The starting design was a nanobody that lay against uridine kinase from Actinocatenispora, its CDR1 running along a strand of the enzyme. All the structures and binding effects described here were computed, and none was measured.

Target sequence: MIVGLAGGPGAGKTTLAVALAGALGLPVLSLDGYLRARPRRVVVDGRRIPDRNDPDNVDVPAVLRDLAATGGAVVEGHLVLALPALRERCDLRLWLDVPADVRLARKMLRQGAEPDPPALADFARRYLGHGRERFERYVAPSSAHADAVVDGMLPLTAQLAAARAALTAGPDPLPR

Starting nanobody, numbered sequentially rather than by an antibody scheme: EVQLVESGGGLVQAGGSLRLSCVASGITSIRYNMAWYRQPPGNERDWVATIEGGSTDYADSVKGRFTVSRDNAKNTLYLQMNSLEPEDTATYYCWDKNLRIWGQGTLVTVSS

Predicted complex (target, then binder):
């Protein structure tokens, strides 16, 4: 059982993925942990950094190897549905839908809680100069591959109920 | 609910060793992006070591003495600390970058 969970940065994908995986008895697999060894870089605000928003920088072979080893997972990441080799392995593809302004605000709050938060101006420059363009280019169009949309403005319990309902929509119940 | 719990801290003489553990409960996760931080008494929290997708990195002050590792079957992150110095005295915290949560911390005291 492989469930793909995508949505924009700041949508709350990891929180929903953990809840859904717990309900299904599956591990969570986060694409953030699968950067290829020699990633393509991008210049953002005068600095060359790994482009974590480039689908070509995801180590897809490693993801597929780990999926085979576990026999299933909830796979979460903003690029899960943008990668044909991954989305084709999903038994269910979910899009966690949150308006851009809310995702931006949530990401700002999340960033402030990190151990080494960047300055607010640096956050804004990276978003305007890079993050927004990558979202529009790769992430937003990939929502067209979703089997179901989960409203990320709802409380987590309602989001989880919607995700579970999408899993059971069919003649056969999902495996444990 | 997902929680991180550190253990293995204590009092040790300079030159000694300790092994810290960080156990994640309420989730099974593959290829965690995790880090160890430490907060010396009266000071800010400092980065110690990171494990990301199987790659490791260390602060210069601990290179060659500390080793971070992970046991996915036990859902446990480890920090092996060798050749401990009084400057290593701190509360040690694990941080999960994916879940954005801290553990409660474990106190390490290195005596002269």
């Amino acid at each position: 059982m492989i469930v793909g969970l995508a949505g924009g940065p700041g949508a709350g994908k990891t929180t929903l993925a953990v809840a859904l995986a717990g309900a299904l008895g599956l591990p969570v697999l986060s694409l953030d942990g699968y950067l290829r060894a020699r990633p393509r870089r991008v210049v953002v605000d005068g600095r060359r950094i790994p482009d974590r928003n480039d689908p070509d920088n995801v180590d897809v072979p490693a993801v597929l190897r780990d999926l085979a080893a576990t026999g299933g997972a909830v796979v979460e990441g903003h690029l899960v549905l943008a990668l044909p080799a991954l989305r084709e392995r999903c038994d269910l593809r979910l899009w966690l839908d949150v308006p851009a302004d809310v995702r931006l605000a949530r990401k700002m709050l999340r960033q402030g809680a990190e151990p080494d938060p960047p300055a607010l101006a640096d956050f804004a420059r990276r978003y305007l100069g890079h993050g927004r363009e990558r979202f529009e280019r790769y992430v937003a169009p990939s929502s067209a591959h979703a089997d179901a949309v989960v409203d990320g403005m709802l409380p987590l319990t309602a989001q989880l109920a919607a995700a579970r309902a999408a899993l059971t929509a069919g003649p056969d119940p999902l495996p444990r | 609910e997902v929680q991180l719990v550190e253990s293995g801290g204590g009092l040790v003489q300079a030159g000694g060793s300790l092994r810290l553990s960080c156990v994640a409960s309420g989730i099974t996760s593959i290829r965690y992006n995790m880090a160890w931080y430490r907060q010396p008494p009266g000071n800010e929290r400092d980065w110690v070591a990171t494990i990301e997708g199987g790659s490791t990195d260390y602060a210069d002050s601990v290179k060659g003495r500390f080793t971070v590792s992970r046991d996915n079957a036990k859902n446990t992150l480890y920090l092996q600390m060798n050749s401990l110095e009084p400057e290593d005295t701190a509360t040690y915290y694990c941080w999960d970058k994916n879940l954005r949560i801290w553990g409660q911390g474990t106190l390490v005291t290195v005596s002269s």

In CDR1, Thr28 and Ile30 made backbone hydrogen bonds with target Val28, while Arg31 formed a salt bridge with target Asp66. Glu52 in CDR2 paired with target Arg52. Trp95 in CDR3 and framework residues Tyr37 and Trp102 gathered around Pro115 in a target loop. This was the first reference, meaning the best design so far, on which new mutations were made.

The first design combined I27M and L99Q. Ile27 had rested on target Val18 and Val28, while Leu99 in CDR3 grazed target Thr14 and Val18. Under these mutations, predicted binding was essentially unaffected, and the reference stayed. Neither new side chain held a contact, but the pose shifted and CDR2 reached target Leu35 and Pro39, perhaps compensating.

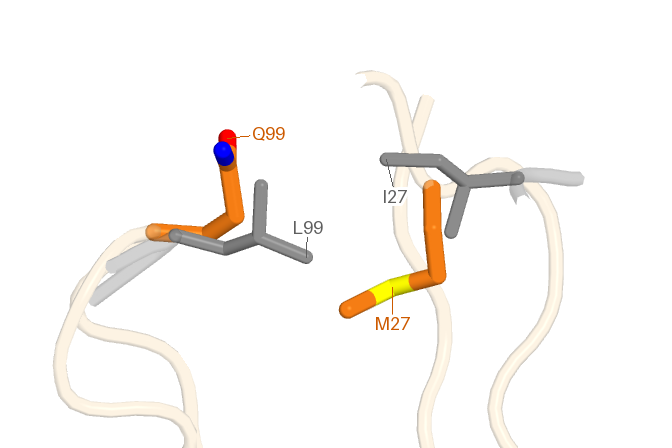
I27M and L99Q, with the old binder overlaid on the new pose, old side chains gray and new ones orange; target residues, blue elsewhere, are too distant to appear. Dashes in these pictures mark polar contacts in a single prediction; the text follows the consensus of the predictions, so the two can differ.

R31H replaced the arginine that lay against target Tyr34 and paired with Asp66. Placed in the reference, it shifted computed binding unfavorably. Histidine kept both partners, but the salt bridge became a hydrogen bond and Thr28 lost its backbone bond to target Val28, suggesting a loosened strand pairing.

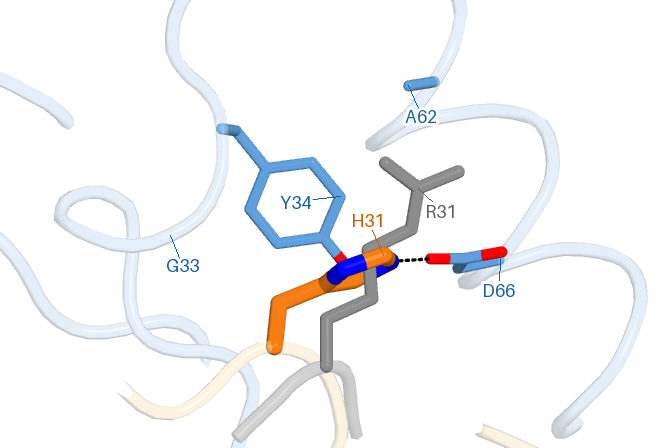
R31H beside target Gly33, Tyr34 and Asp66.

Y32F removed the hydroxyl from a CDR1 tyrosine that had no stable target contact. Predicted affinity rose sharply, and this became the reference. Phe32 settled onto target Val28 and Ser30, and Arg31 gained contact with target Gly33. Without a hydroxyl to desolvate, the ring could probably lie against the strand more easily.

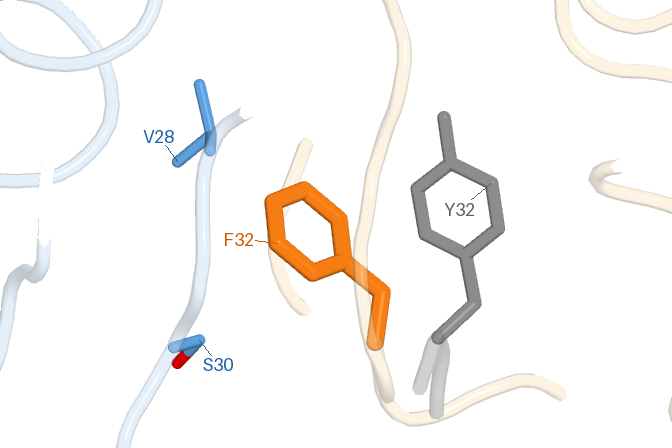
Y32F beside target Val28 and Ser30.

W95Y and L99F changed the tryptophan on target Glu114 and Pro115 and the leucine near target Thr14 and Val18. With both, the modelled association seemed to deteriorate greatly. Tyr95 kept only the proline contact. Phe99 pressed against target Thr14, Val18 and Val28 while Phe32 lost its packing, so the two rings may have competed for room.

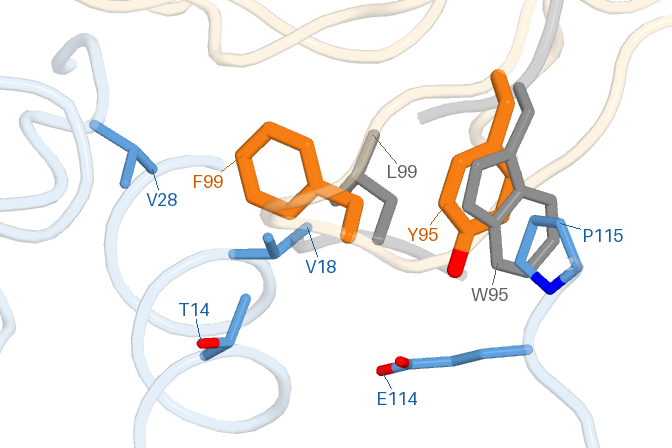
W95Y and L99F with target Thr14, Val18, Val28, Glu114 and Pro115.

I30L came with R100P. Ile30 had nestled among target Pro27, Leu29, Asp66 and Thr70, and Arg100 in CDR3 leaned on target Arg110. The substitutions greatly reduced predicted affinity. Pro100 kept its contact, but the pose moved and Leu30 merely brushed target Gly33, its strand pairing gone. Either leucine's different branching or proline's rigid backbone could have been responsible.

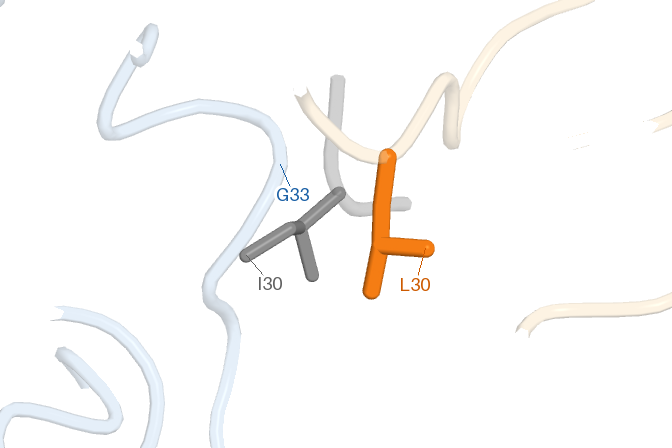
I30L near target Gly33, with the old binder overlaid on the new pose.

T28I altered the threonine that touched target Pro27 and bonded to the backbone of Val28. This binder roughly matched the reference in predicted binding and was not kept. Isoleucine preserved both interactions, suggesting that the hydroxyl mattered little.

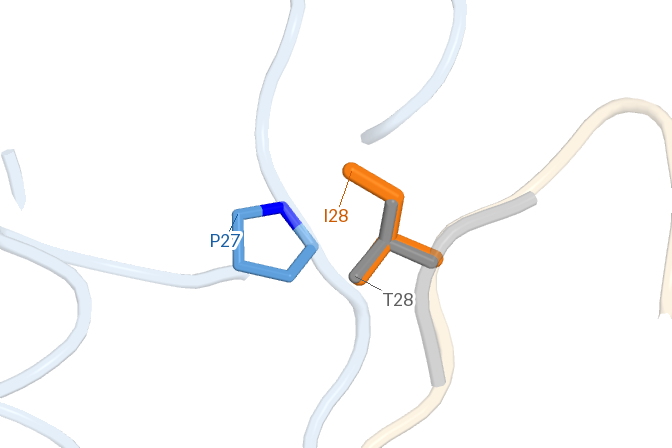
T28I beside target Pro27.

T28G removed that same side chain, while N33Q lengthened a CDR1 residue that skimmed target Asp32 and Gly33. Under this pair, computed binding was about the same, and the reference stood. Gly28 lost the packing but kept the backbone bond, apparently the more important interaction. Gln33 found no lasting partner.

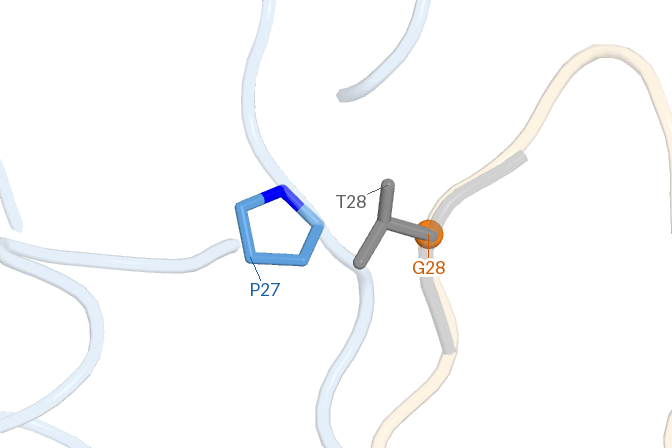
T28G beside target Pro27.

G53A and R100S changed a CDR2 glycine just reaching target Gly33 and the arginine against target Arg110. Together they shifted predicted binding favorably, and both were carried forward. Ala53 packed against target Gly33, Ser100 hardly reached the target arginine, and Ile30 gained a backbone bond to target Ser30 while losing touch with Asp66. Added packing or relief of like-charge repulsion could explain the gain, but neither mutation was tested alone.

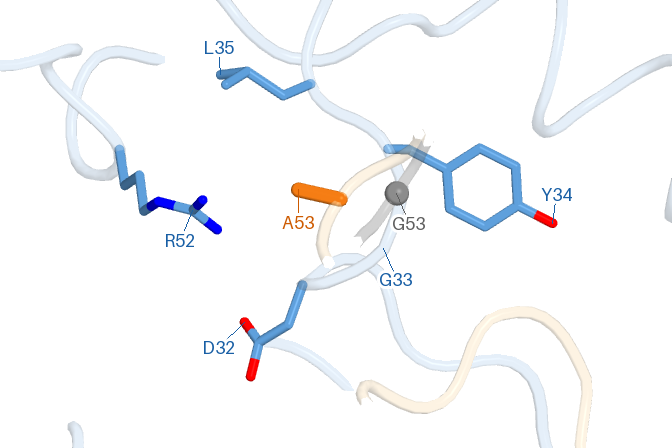
G53A with the target's Asp32 to Leu35 loop and Arg52.

A53P and L99D replaced the new alanine on target Gly33 and the leucine near target Thr14 and Val18. Predicted affinity fell steeply. No reliable pose emerged, so contacts could not explain the result, though proline may have strained CDR2 or aspartate may have suited its partly apolar surroundings poorly.

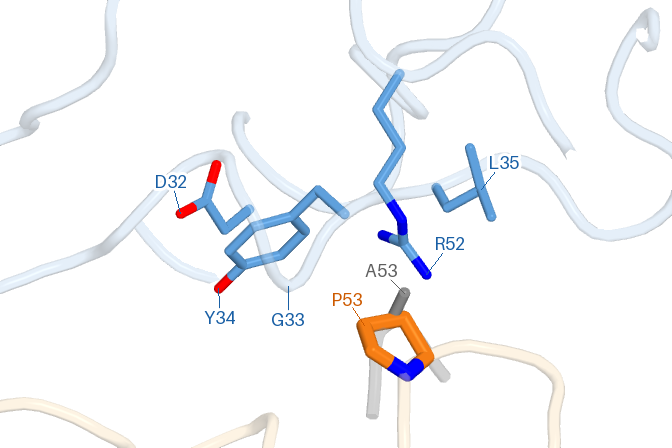
A53P with target Asp32 to Leu35 and Arg52.

L99F was then tried alone, enlarging the leucine at the edge of target Thr14 and Val18. With it, the modelled association appeared to weaken severely. Phe99 packed against both, but Phe32 left target Val28, Ala53 left target Gly33, and Ile30 lost its bond to target Ser30. The ring apparently bought local contact at the other loops' expense.

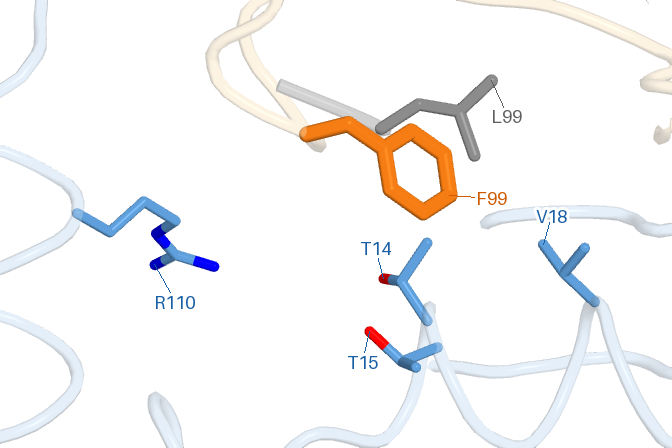
L99F among target Thr14, Thr15, Val18 and Arg110.

I27E put a charge where isoleucine lay on target Val18 and Val28. The substitution strongly reduced computed affinity. Glu27 made no stable contact, and Thr28 and Ile30 both came off target Pro27. Methionine had also lost the valine contacts in an earlier pair without net cost, so a carboxylate beside this hydrophobic patch was the likelier problem.

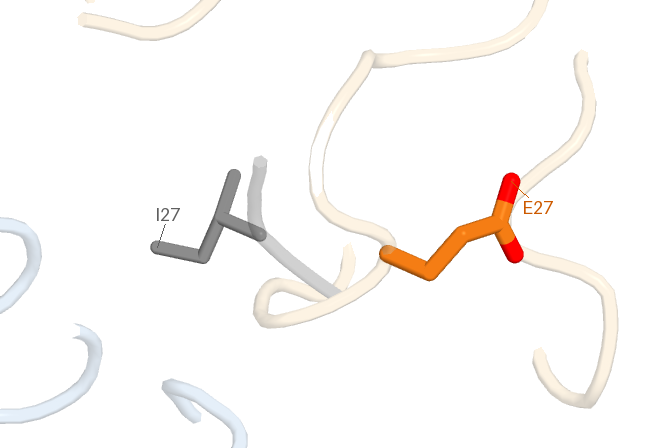
I27E, with the old binder overlaid on the new pose and no target residue near enough to draw.

W95Y returned with S100Q, changing the tryptophan on target Glu114 and Pro115 and the serine near target Arg110. This binder was predicted to perform about like the reference, which stayed. Tyr95 kept both contacts and hydrogen-bonded to target Glu114, while Gln100 bonded to target Arg110 and Glu114. The new bonds may only have repaid the cost of displacing water.

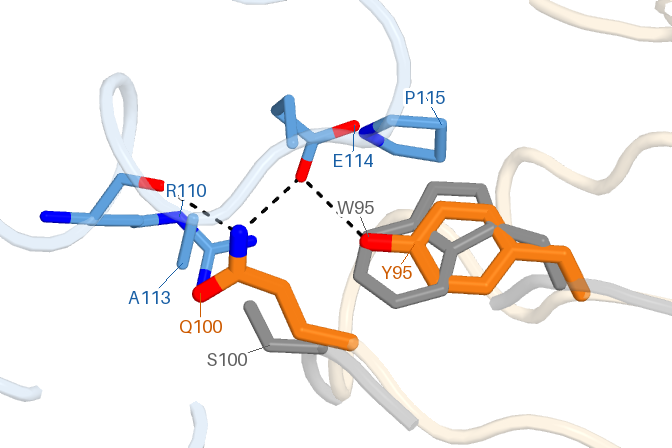
W95Y and S100Q with target Arg110, Ala113, Glu114 and Pro115.

K97R and N98D changed neighbors in CDR3, where Lys97 grazed target Glu114 and Asn98 hydrogen-bonded to target Ser30. Under these mutations, predicted binding was far worse. The model gave no dependable pose, leaving repulsion between Asp98 and nearby target acids such as Asp32 only a conjecture.

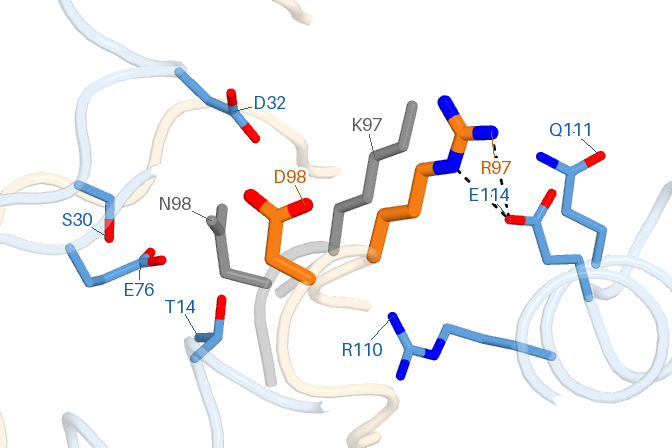
K97R and N98D with target Ser30, Asp32, Glu76, Arg110 and Glu114.

K97R, near target Glu114, was next paired with I30T, at the isoleucine touching target Pro27, Leu29 and Thr70. In the reference, the pair moved computed binding unfavorably. Arg97 gained a salt bridge to that glutamate, but Thr30 retained only its packing on target Leu29 and backbone bond to Val28. The lost hydrophobic contact probably outweighed the new ion pair.

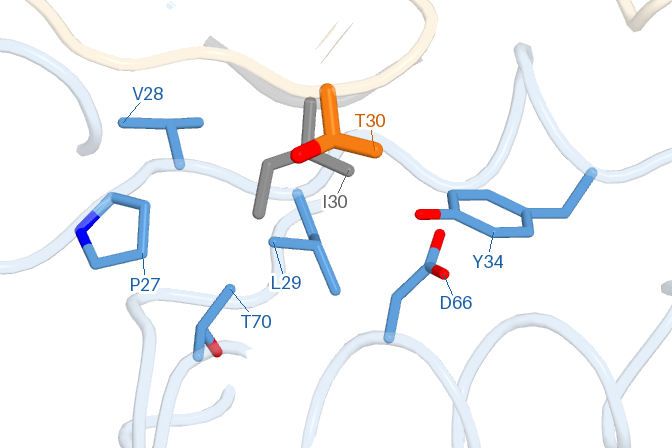
I30T among target Pro27, Val28, Leu29 and Thr70.

R31Y and F32L replaced the arginine on target Gly33 and Tyr34 and the ring on target Val28 and Ser30. Predicted affinity dropped sharply. Tyr31 found target Leu29, Tyr34 and Asp66, but Leu32 held no contact and Ile30 lost much of its grip. Leucine perhaps could not fill the ring's place, although the tyrosine may also have displaced the loop.

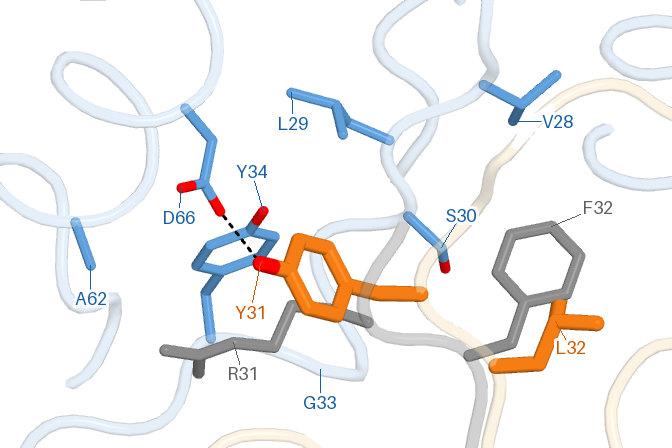
R31Y and F32L with target Val28, Leu29, Ser30, Tyr34 and Asp66.

I27L and L99W altered the isoleucine on target Val18 and Val28 and the leucine brushing target Thr14 and Val18. With both, the modelled association seemed to deteriorate badly. There was no trustworthy pose to inspect, but crowding by tryptophan would fit the behavior of phenylalanine at that position.

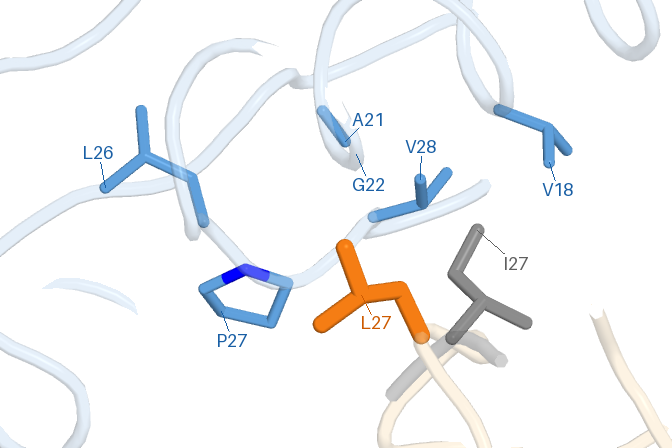
I27L with target Val18, Ala21, Gly22 and Val28.

E52D shortened the binder's acid paired with target Arg52. The substitution was about neutral for predicted affinity and was not retained. Aspartate kept the salt bridge, suggesting that charge mattered more than reach.

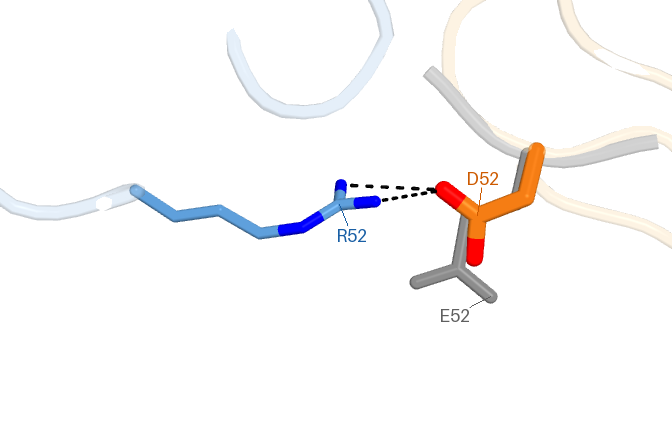
E52D beside target Arg52.

S29V and R31G changed a CDR1 serine by now only grazing target Val28 and the arginine on target Gly33 and Tyr34. This binder was predicted to outbind the reference and replaced it. Val29 remained peripheral, while Gly31 made a backbone-to-backbone bond with target Gly33. Ile27 traded target Val18 for Ala21, Ala53 left target Gly33, and Asn98 gained a bond to target Asp32. Glycine's flexibility or valine's preference for extended backbone may have helped the loop settle.

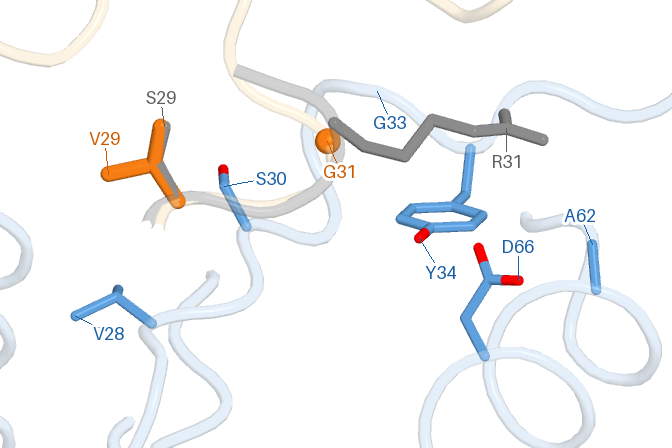
S29V and R31G with target Val28, Ser30, Gly33 and Tyr34.

That design was the best overall, carrying S29V, R31G, Y32F, G53A and R100S. Its interface was confidently modelled, and its predicted binding was far better than at the start.

Final sequence: EVQLVESGGGLVQAGGSLRLSCVASGITVIGFNMAWYRQPPGNERDWVATIEAGSTDYADSVKGRFTVSRDNAKNTLYLQMNSLEPEDTATYYCWDKNLSIWGQGTLVTVSS

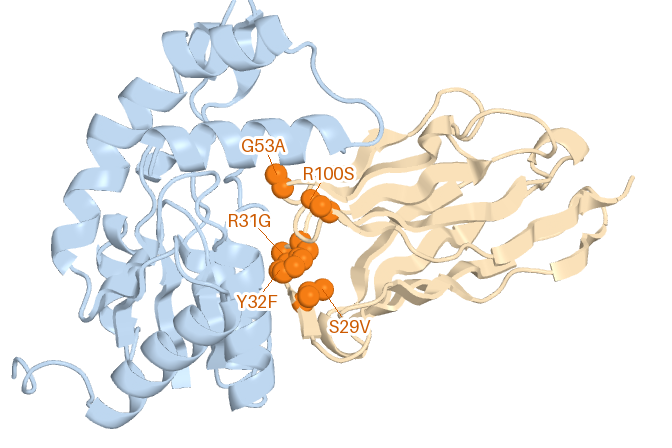
The final complex, with the target pale blue, the binder pale orange and side chains that differ from the start as orange spheres.

For this target, the predictions favored a CDR1 whose backbone paired with target Val28, Ser30 and Gly33, supported by hydrophobic side chains: isoleucine at binder positions 27 and 30, and phenylalanine at 32, the only gain traced to a single mutation. Position 28 was tolerant. Val29 with Gly31, and Ala53 with Ser100, were favored as pairs. Around that core, the best models kept an acid at binder position 52 facing target Arg52, aromatics at 37, 95 and 102 around target Pro115, and a neutral Asn98 bonding to target Ser30 and Asp32.

The predictions argued against a negative charge at binder position 27, histidine at 31 and a bulky ring at 99. Replacing Ile30, putting leucine at 32, or introducing proline at 53 or 100 or aspartate at 98 or 99 also looked risky, although those were tried only in pairs. New contacts generally did not pay when they came with a loosening of CDR1 from the target's strand.